A minibinder and its mutants against a Flavihumibacter PKD/chitinase domain

We start with a helical minibinder of 94 residues, which lays its first and third helices across the strands and loops of a PKD/Chitinase domain-containing protein from Flavihumibacter.

Here is the target: MKALLVLLSVVSAHTFHADPEKNKQNLPPQANAGEDIAISTKDFVQLDGTASREPDGIISRYHWVQVSGTPVSIANPQAAITAISGASKGTYTFRLSVTDEKGSVSADEVKLVVKD

And here is the starting design: SPHKQAAYAEAYAFQKASAADIYQLIQSAAAMFEPQLSGAARALGEKLKTVYEKLTALYEKGSEADAEELERLRAEFYSIVRKLLRVFNELNRQ

Predicted complex (target, then binder):
């Protein structure tokens, strides 16, 4: 797996008097992939990133990837909430990345356990 | 500024598309379970439609949208979506 793109907007900022409140505009978003999920194979299953926060702006992108488990289908990997399908019994991990309008990124993971 | 306007317009376009996708899923599921829906579930569906229309209109305003109202409507929209998904899962288990 390659970190194909880790895009960095490197901004050199020099301050003689660091003021945390004046630097709030550079705070990264807070990705939140939600609580771990336990379901049966009959349940409708969704990934829910709507608890993610951006203190000083707006979230411009969501991006879901599956990081472990038998491959499943993610209906819309760029959506804040998206359905998944094709999950059989097993354990799965998904990672949510969120990007704010300034290009800052953070990530969070959620576990899905499918029982039956 | 033009850069802020473009960034907000692009971000809201993605958020609008995301809301539209889940709204269509909810509508399809509601049609599937229609004979079994309670009056409370039907009322949630009607409220979801109203909130969705208002939310869509705000997303289309881009940087001119009232950010507090947009966040309130977005939170309300997804709250109703989550409630309806729980209803559909319960009905599906029967």
């Amino acid at each position: 797996m390659k970190a194909l793109l880790v895009l960095l907007s490197v901004v050199s900022a020099h301050t003689f008097h660091a003021d945390p409140e004046k630097n709030k505009q550079n705070l990264p978003p807070q990705a939140n992939a939600g609580e771990d999920i336990a379901i049966s194979t009959k349940d409708f299953v969704q990934l829910d990133g709507t608890a993610s926060r951006e203190p000083d702006g707006i979230i411009s992108r969501y991006h879901w990837v599956q990081v472990s488990g038998t491959p499943v289908s993610i209906a819309n990997p760029q959506a804040a909430i998206t359905a998944i399908s094709g999950a059989s019994k097993g354990t799965y991990t998904f990672r949510l990345s969120v990007t704010d309008e300034k290009g800052s990124v953070s990530a969070d993971e959620v576990k899905l356990v499918v029982k039956d | 500024s033009p850069h802020k306007q473009a960034a907000y317009a692009e971000a809201y376009a993605f958020q609008k598309a995301s809301a539209a996708d889940i709204y269509q899923l909810i509508q399809s599921a509601a049609a599937m379970f229609e004979p079994q829906l309670s009056g409370a579930a039907r009322a949630l569906g009607e409220k979801l439609k109203t909130v969705y229309e208002k939310l869509t209109a705000l997303y289309e305003k881009g940087s001119e949208a009232d950010a507090e109202e947009l966040e309130r409507l977005r939170a309300e929209f997804y709250s109703i979506v989550r409630k309806l998904l729980r209803v559909f899962n319960e009905l599906n288990r029967q």

Every structure and binding effect we look at is computed, and none is measured in a laboratory.

Along helix 1, the binder's Y8, A11 and Y12 gather around the target's I58. Further on, binder I22 meets target I81, and binder F33 reaches target F44. Helix 3 also leans on F44, and its R82 and R93 form salt bridges with the target's D48 and D43. Each mutant is built on the best design so far and compared with it, and its mutations carry forward only if it comes out ahead.

Mutant 1. We begin with F88V+N89E, in helix 3 of the binder. F88 rests against the target's F44, while N89 touches target D43 and F44 and hydrogen-bonds to the F44 backbone. The prediction is a far poorer binder than the start. The mutant cannot be placed reliably on the target, so we have no new contacts to read. Valine may cover too little of the ring, and glutamate may be repelled by D43.

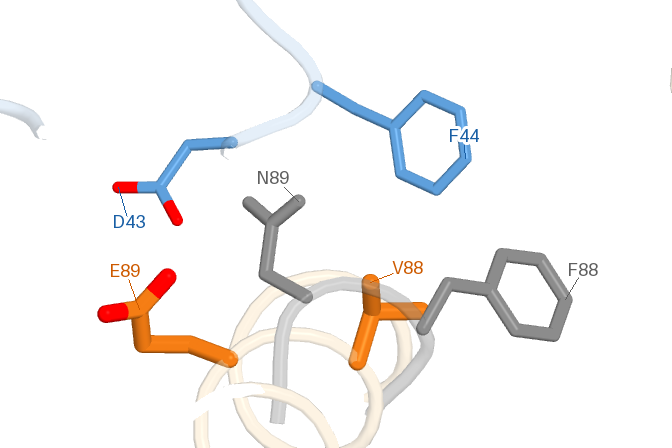
F88V+N89E is laid onto the earlier design's pose, with old side chains in gray, new ones in orange, and target D43 and F44 in blue. Dashes in these pictures mark polar contacts in a single prediction; the text follows the consensus of the predictions, so the two can differ.

Mutant 2. The change is A7R, in helix 1, where the binder's alanine touches the target's E101. The modelled hold becomes far tighter, and we carry R7 forward. The arginine lies along both E101 and K102 in that target loop. Its length probably supplies more contact surface, and its positive charge may suit the glutamate, although no salt bridge appears.

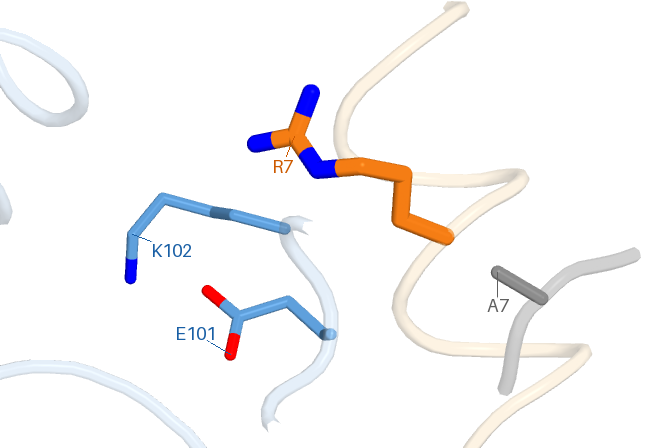
A7R is shown beside target E101 and K102.

Mutant 3. Next is H3E+A29Y, both in helix 1. The binder's H3 only grazes target D19, and A29 has no lasting partner. Predicted affinity is greatly improved, so both mutations stay. E3 makes no stable contact, but Y29 settles against target F44 and hydrogen-bonds to target Q46. Binder M32 also joins in at F44, while binder E10 loses a salt bridge to target R61. Tyrosine's ring and hydroxyl plausibly suit this mixed greasy and polar patch, though neither mutation is tested alone.

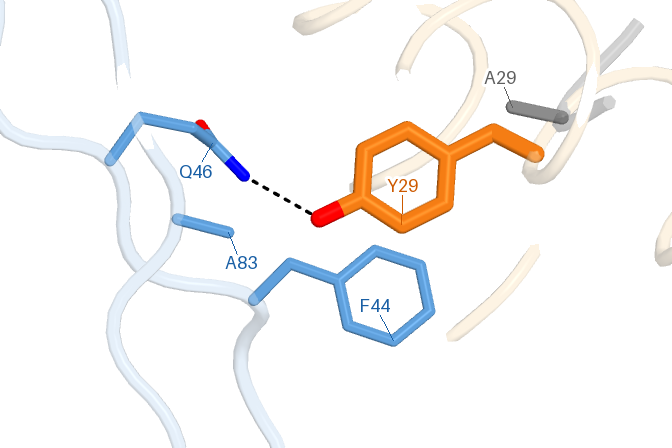
A29Y is shown with target F44, Q46 and A83.

Mutant 4. Now consider Q15M+L25V. In helix 1, Q15 hydrogen-bonds to the backbone of target I59, and L25 touches target A83. The pair is expected to render the binder much less sticky. M15 lies against target I59, S60 and Y62 without the hydrogen bond, and V25 falls out of steady contact. Methionine may leave a polar backbone group unsatisfied, and valine may simply be too short.

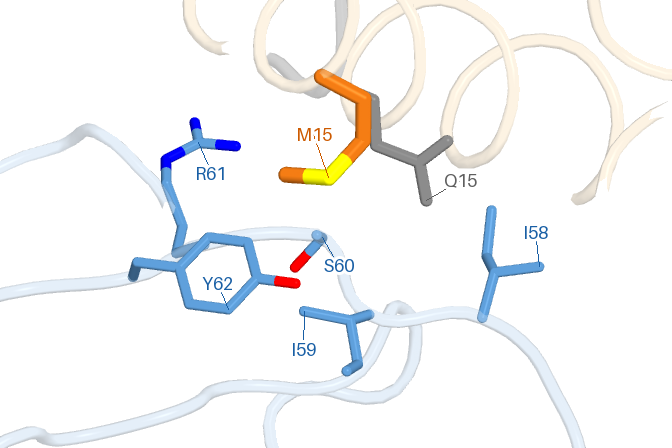
Q15M appears beside the target stretch from I58 to Y62.

Mutant 5. Y12T replaces a helix 1 tyrosine that leans on the target's I58. With it in place, the binder is predicted to underperform the best design so far. Threonine hardly reaches I58. Because this mutation comes alone, we can reasonably infer that the large ring is useful for covering that hydrophobic side chain.

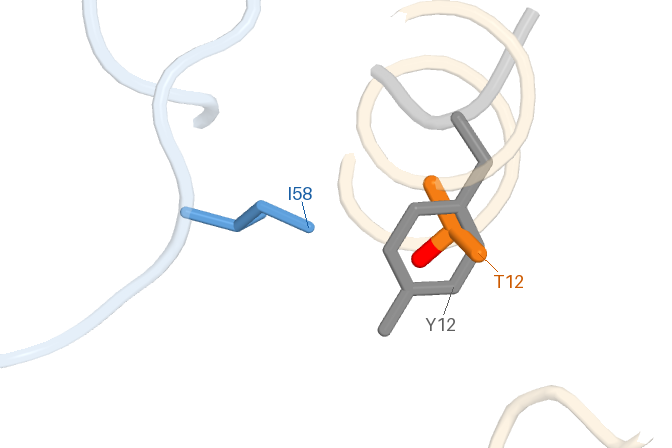
Y12T is shown next to target I58.

Mutant 6. M32D+N92W alters two binder residues that touch target F44, one from each contacting helix. N92 also hydrogen-bonds to the backbone of target K42. The pair makes computed binding much weaker. D32 has no settled contact, and W92 stays against F44 but gives up the backbone bond. Both a charge near the aromatic ring and the missing bond could contribute.

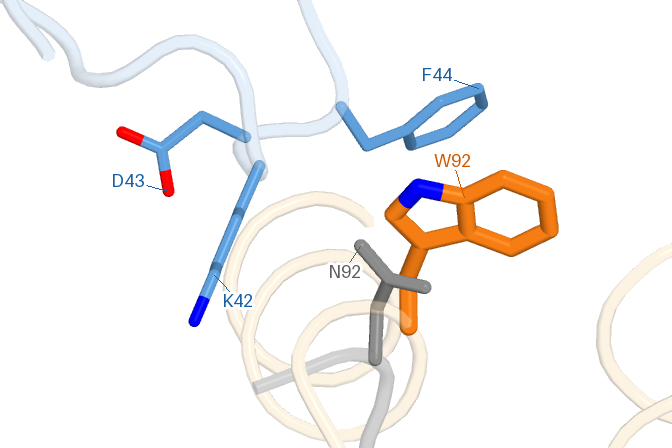
N92W is shown with target K42, D43 and F44.

Mutant 7. In A17Q+N89Q, the helix 1 alanine has no regular partner, while the helix 3 asparagine bonds to the backbone of target F44. This is predicted to be a poorer binder than the best design so far. Q17 remains unengaged, and Q89 keeps the bond while touching target D43 and F44, so the local contacts do not explain the loss. Further away, binder S18 and D21 lose their hydrogen bonds, which may reflect a less comfortable fit.

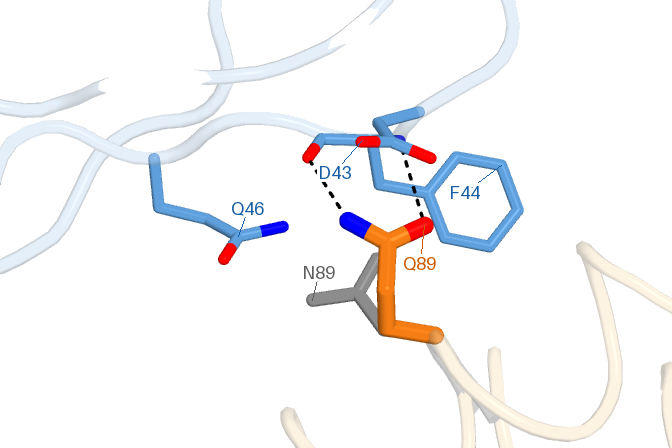
N89Q appears with target D43, F44 and Q46.

Mutant 8. The change is A9K+D21S, in helix 1. A9 makes no sustained contact, while D21 touches target N76 and A79 and hydrogen-bonds to N76. The predicted hold is neither tighter nor looser, so we keep neither mutation. K9 finds no partner, and S21 preserves the bond to N76. This suggests that position 21 can do without a negative charge.

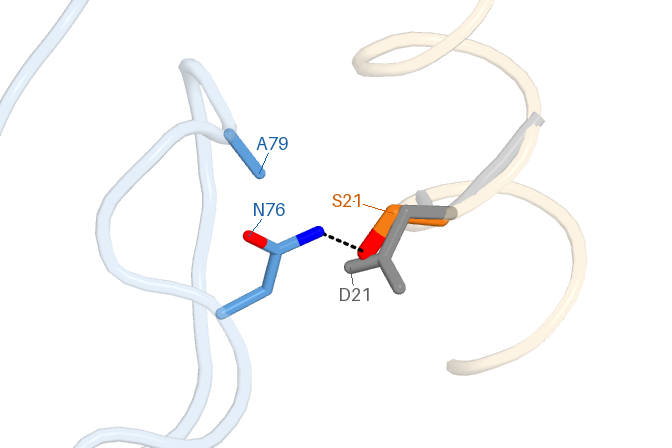
D21S is shown beside target N76 and A79.

Mutant 9. A11S adds a hydroxyl to a helix 1 alanine nestled against target I58 and S60. Computed affinity is about conserved, and the alanine stays. Serine retains both contacts and adds a hydrogen bond to S60. That bond may only repay the cost of taking the hydroxyl out of water.

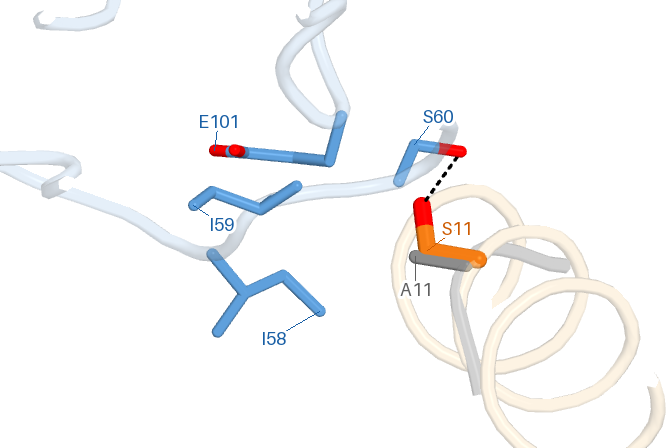
A11S is shown among target I58, I59, S60 and E101.

Mutant 10. Now take R7D+N89F. The binder's R7 lies along target E101, and its N89 bonds to the backbone of target F44. In the model, the pair renders the binder far less sticky. D7 scarcely meets E101, F89 touches F44 without the hydrogen bond, and the whole binder shifts. Repulsion between acids at one end and a lost polar anchor at the other are plausible causes.

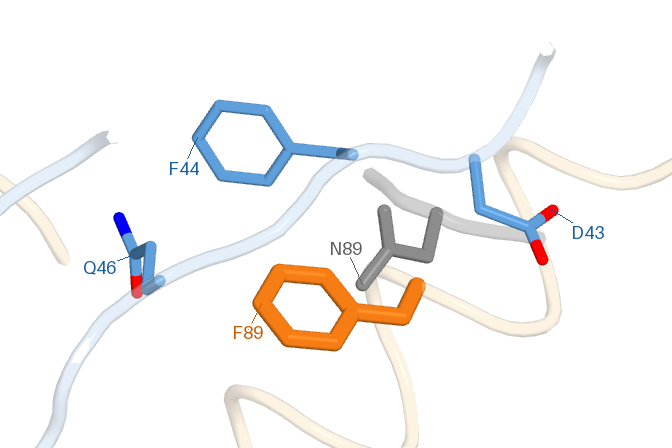
N89F appears beside target D43, F44 and Q46.

Mutant 11. L85Y+F88Y puts two tyrosines into helix 3, where L85 rests on target Q46 and F88 by now only brushes target F44. With these in place, the binder is expected to fall far short of the best design so far. Y85 touches Q46 and Y88 touches F44, but binder Y29 loses its bond to Q46 and binder M32 leaves F44. The bulkier side chains may be crowding out useful neighbours.

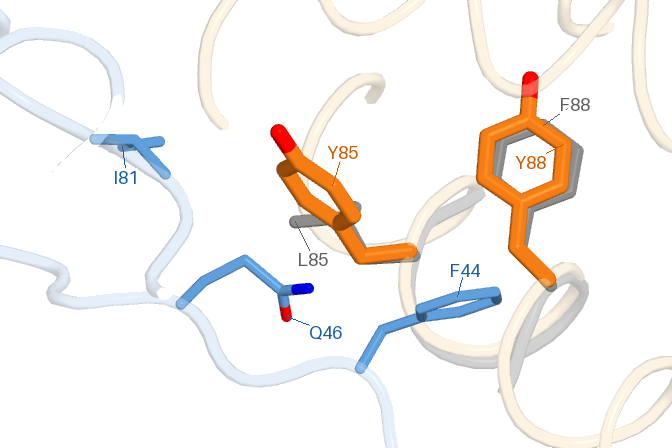
L85Y+F88Y is shown with target F44, Q46 and I81.

Mutant 12. F14R replaces a helix 1 ring that lies against the target's R61. It makes predicted binding essentially no different, so F14 remains. The new arginine still touches R61, and it also contacts and hydrogen-bonds to target S60. That gain is perhaps offset by bringing two positive charges close together.

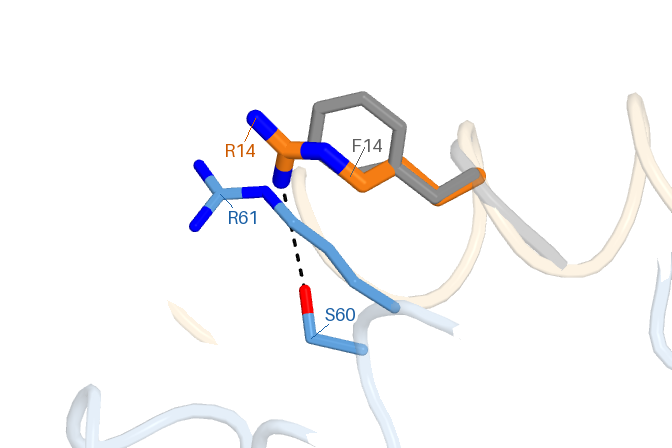
F14R is shown next to target S60 and R61.

Mutant 13. R7N+D21W changes the binder's arginine at target E101 and its aspartate at target N76 and A79. The prediction puts it on par with the best design so far, which we retain. N7 touches E101 and bonds to its backbone, while W21 spreads over target A75, N76, A79 and T82. Both mutations could be neutral, or a gain from one could mask a loss from the other.

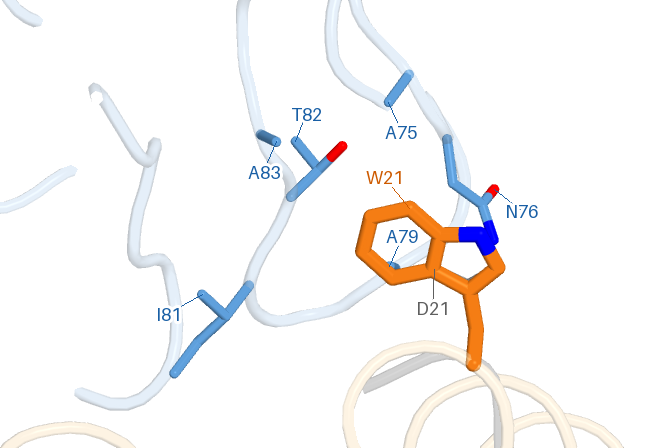
D21W appears among target A75, N76, A79, I81, T82 and A83.

Mutant 14. The change is S18M+R82H. S18, in helix 1, hydrogen-bonds to the backbone of target A80, and R82, in helix 3, to target T50. The computed hold is much looser. M18 touches target Y62, A79 and A80 but loses the backbone bond, while H82 bonds to target D48 and T50. Binder D21 and L25 lose contacts too, so methionine may be wedging helix 1 away, though replacing arginine's charge could also matter.

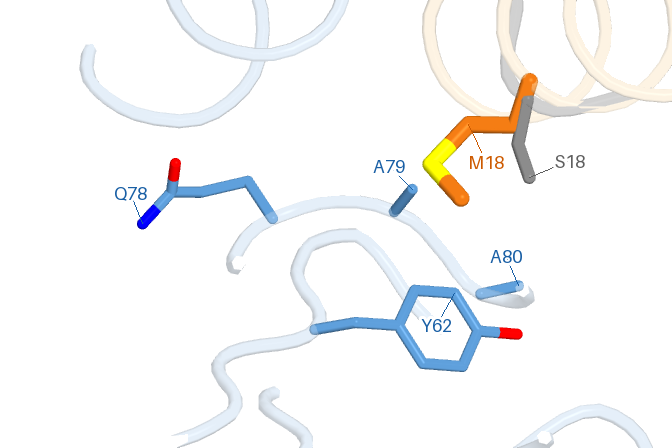
S18M is shown with target Y62, Q78, A79 and A80, with the old binder laid onto the new pose.

Mutant 15. Next comes E10W+N92S. In helix 1, E10 now has no stable partner, while in helix 3, N92 touches target F44 and bonds to the backbone of target K42. Predicted affinity is compromised. W10 finds nothing to hold, and S92 stays against F44 and bonds to that residue's backbone instead. Serine may be too short to reach K42, but we cannot separate its effect from the tryptophan's.

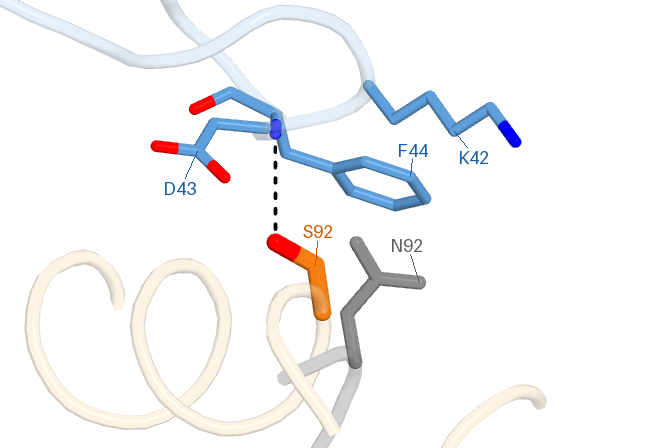
N92S is shown beside target K42, D43 and F44.

Mutant 16. Y12V+Y78E removes two binder tyrosines, one against target I58 and the other, in helix 3, against target T50. The pair is predicted to leave the binder much less sticky. V12 only skims I58, E78 still meets T50, and the binder moves on the target. As with threonine at position 12, a short branched side chain seems a poor substitute for the ring, and glutamate may add the cost of partly burying a charge.

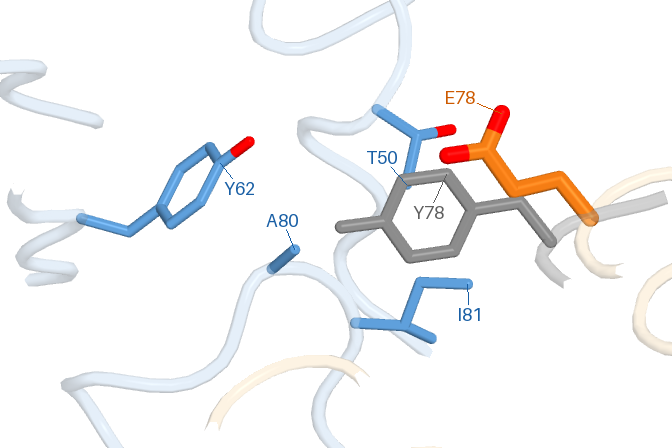
Y78E appears with target T50, Y62, A80 and I81.

Mutant 17. L85Y+F88M returns to the binder's leucine at target Q46 and its phenylalanine at the edge of target F44. With this pair, the modelled binder underperforms the best design so far by a wide margin. Y85 touches Q46, M88 makes only glancing contact with F44, and binder D21 and L25 lose contacts. Both mutants containing Y85 fare badly, which casts suspicion on its bulk, but both also replace F88.

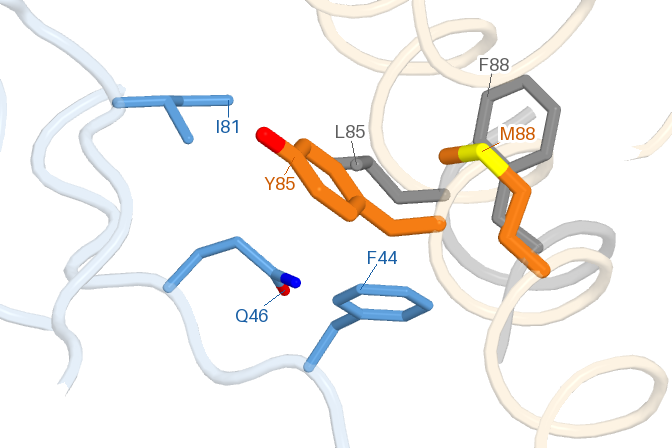
L85Y+F88M is shown with target F44, Q46 and I81.

Mutant 18. In D21H+L70I, the helix 1 aspartate bonds to target N76 and touches target A79, while the helix 3 leucine has no persistent contact. The pair makes predicted binding stronger, and we keep both. H21 lies across target A75, N76, A79 and T82 and hydrogen-bonds to T82, while I70 stays unengaged. A ring that can also hydrogen-bond plausibly suits this partly polar surface, although an indirect effect of I70 remains possible.

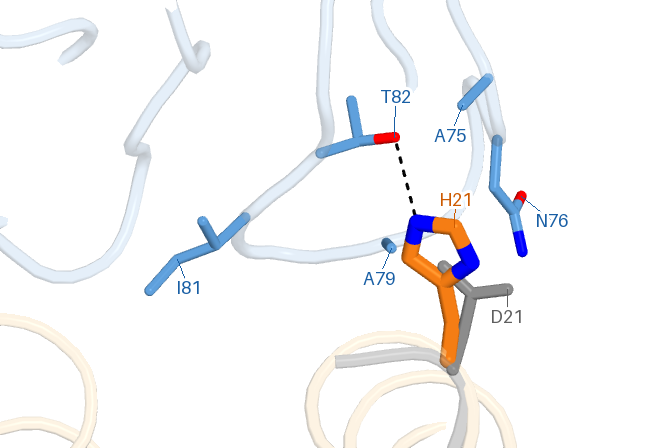
D21H is shown among target A75, N76, A79, I81 and T82.

The best design overall is therefore mutant 18, which carries H3E+A7R+D21H+A29Y+L70I. It is predicted to bind far better than the start, and its interface is modelled with confidence.

Here is its sequence: SPEKQARYAEAYAFQKASAAHIYQLIQSYAAMFEPQLSGAARALGEKLKTVYEKLTALYEKGSEADAEEIERLRAEFYSIVRKLLRVFNELNRQ

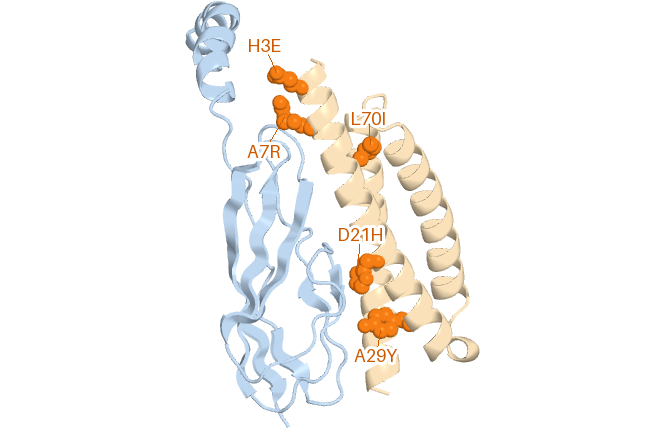
The whole final complex has the target in pale blue, the binder in pale orange, and side chains that differ from the start as orange spheres.

So what does this target want? Near its E101 and I58, the predictions favor a long, positive arginine at binder position 7 and a large ring at position 12, each supported by a single mutation. Nearby there is some freedom, since position 11 accepts alanine or serine and position 14 phenylalanine or arginine.

The remaining advice rests on paired mutations and is less certain. The predictions favor histidine at binder position 21, facing target N76 and T82, and tyrosine at 29, facing target F44 and Q46. They favor keeping the binder's hydrophobic and aromatic L25, M32, Y78, L85 and F88, together with its hydrogen-bonding Q15, S18, R82, N89 and N92, several of which hold the target's backbone.

They disfavor designs with acids at binder positions 7, 32, 78 or 89, with short branched residues at 12, or with tyrosine at 85. They also disfavor trading a hydrogen bond to the target's backbone for a larger hydrophobic side chain, even when that side chain touches more of the target.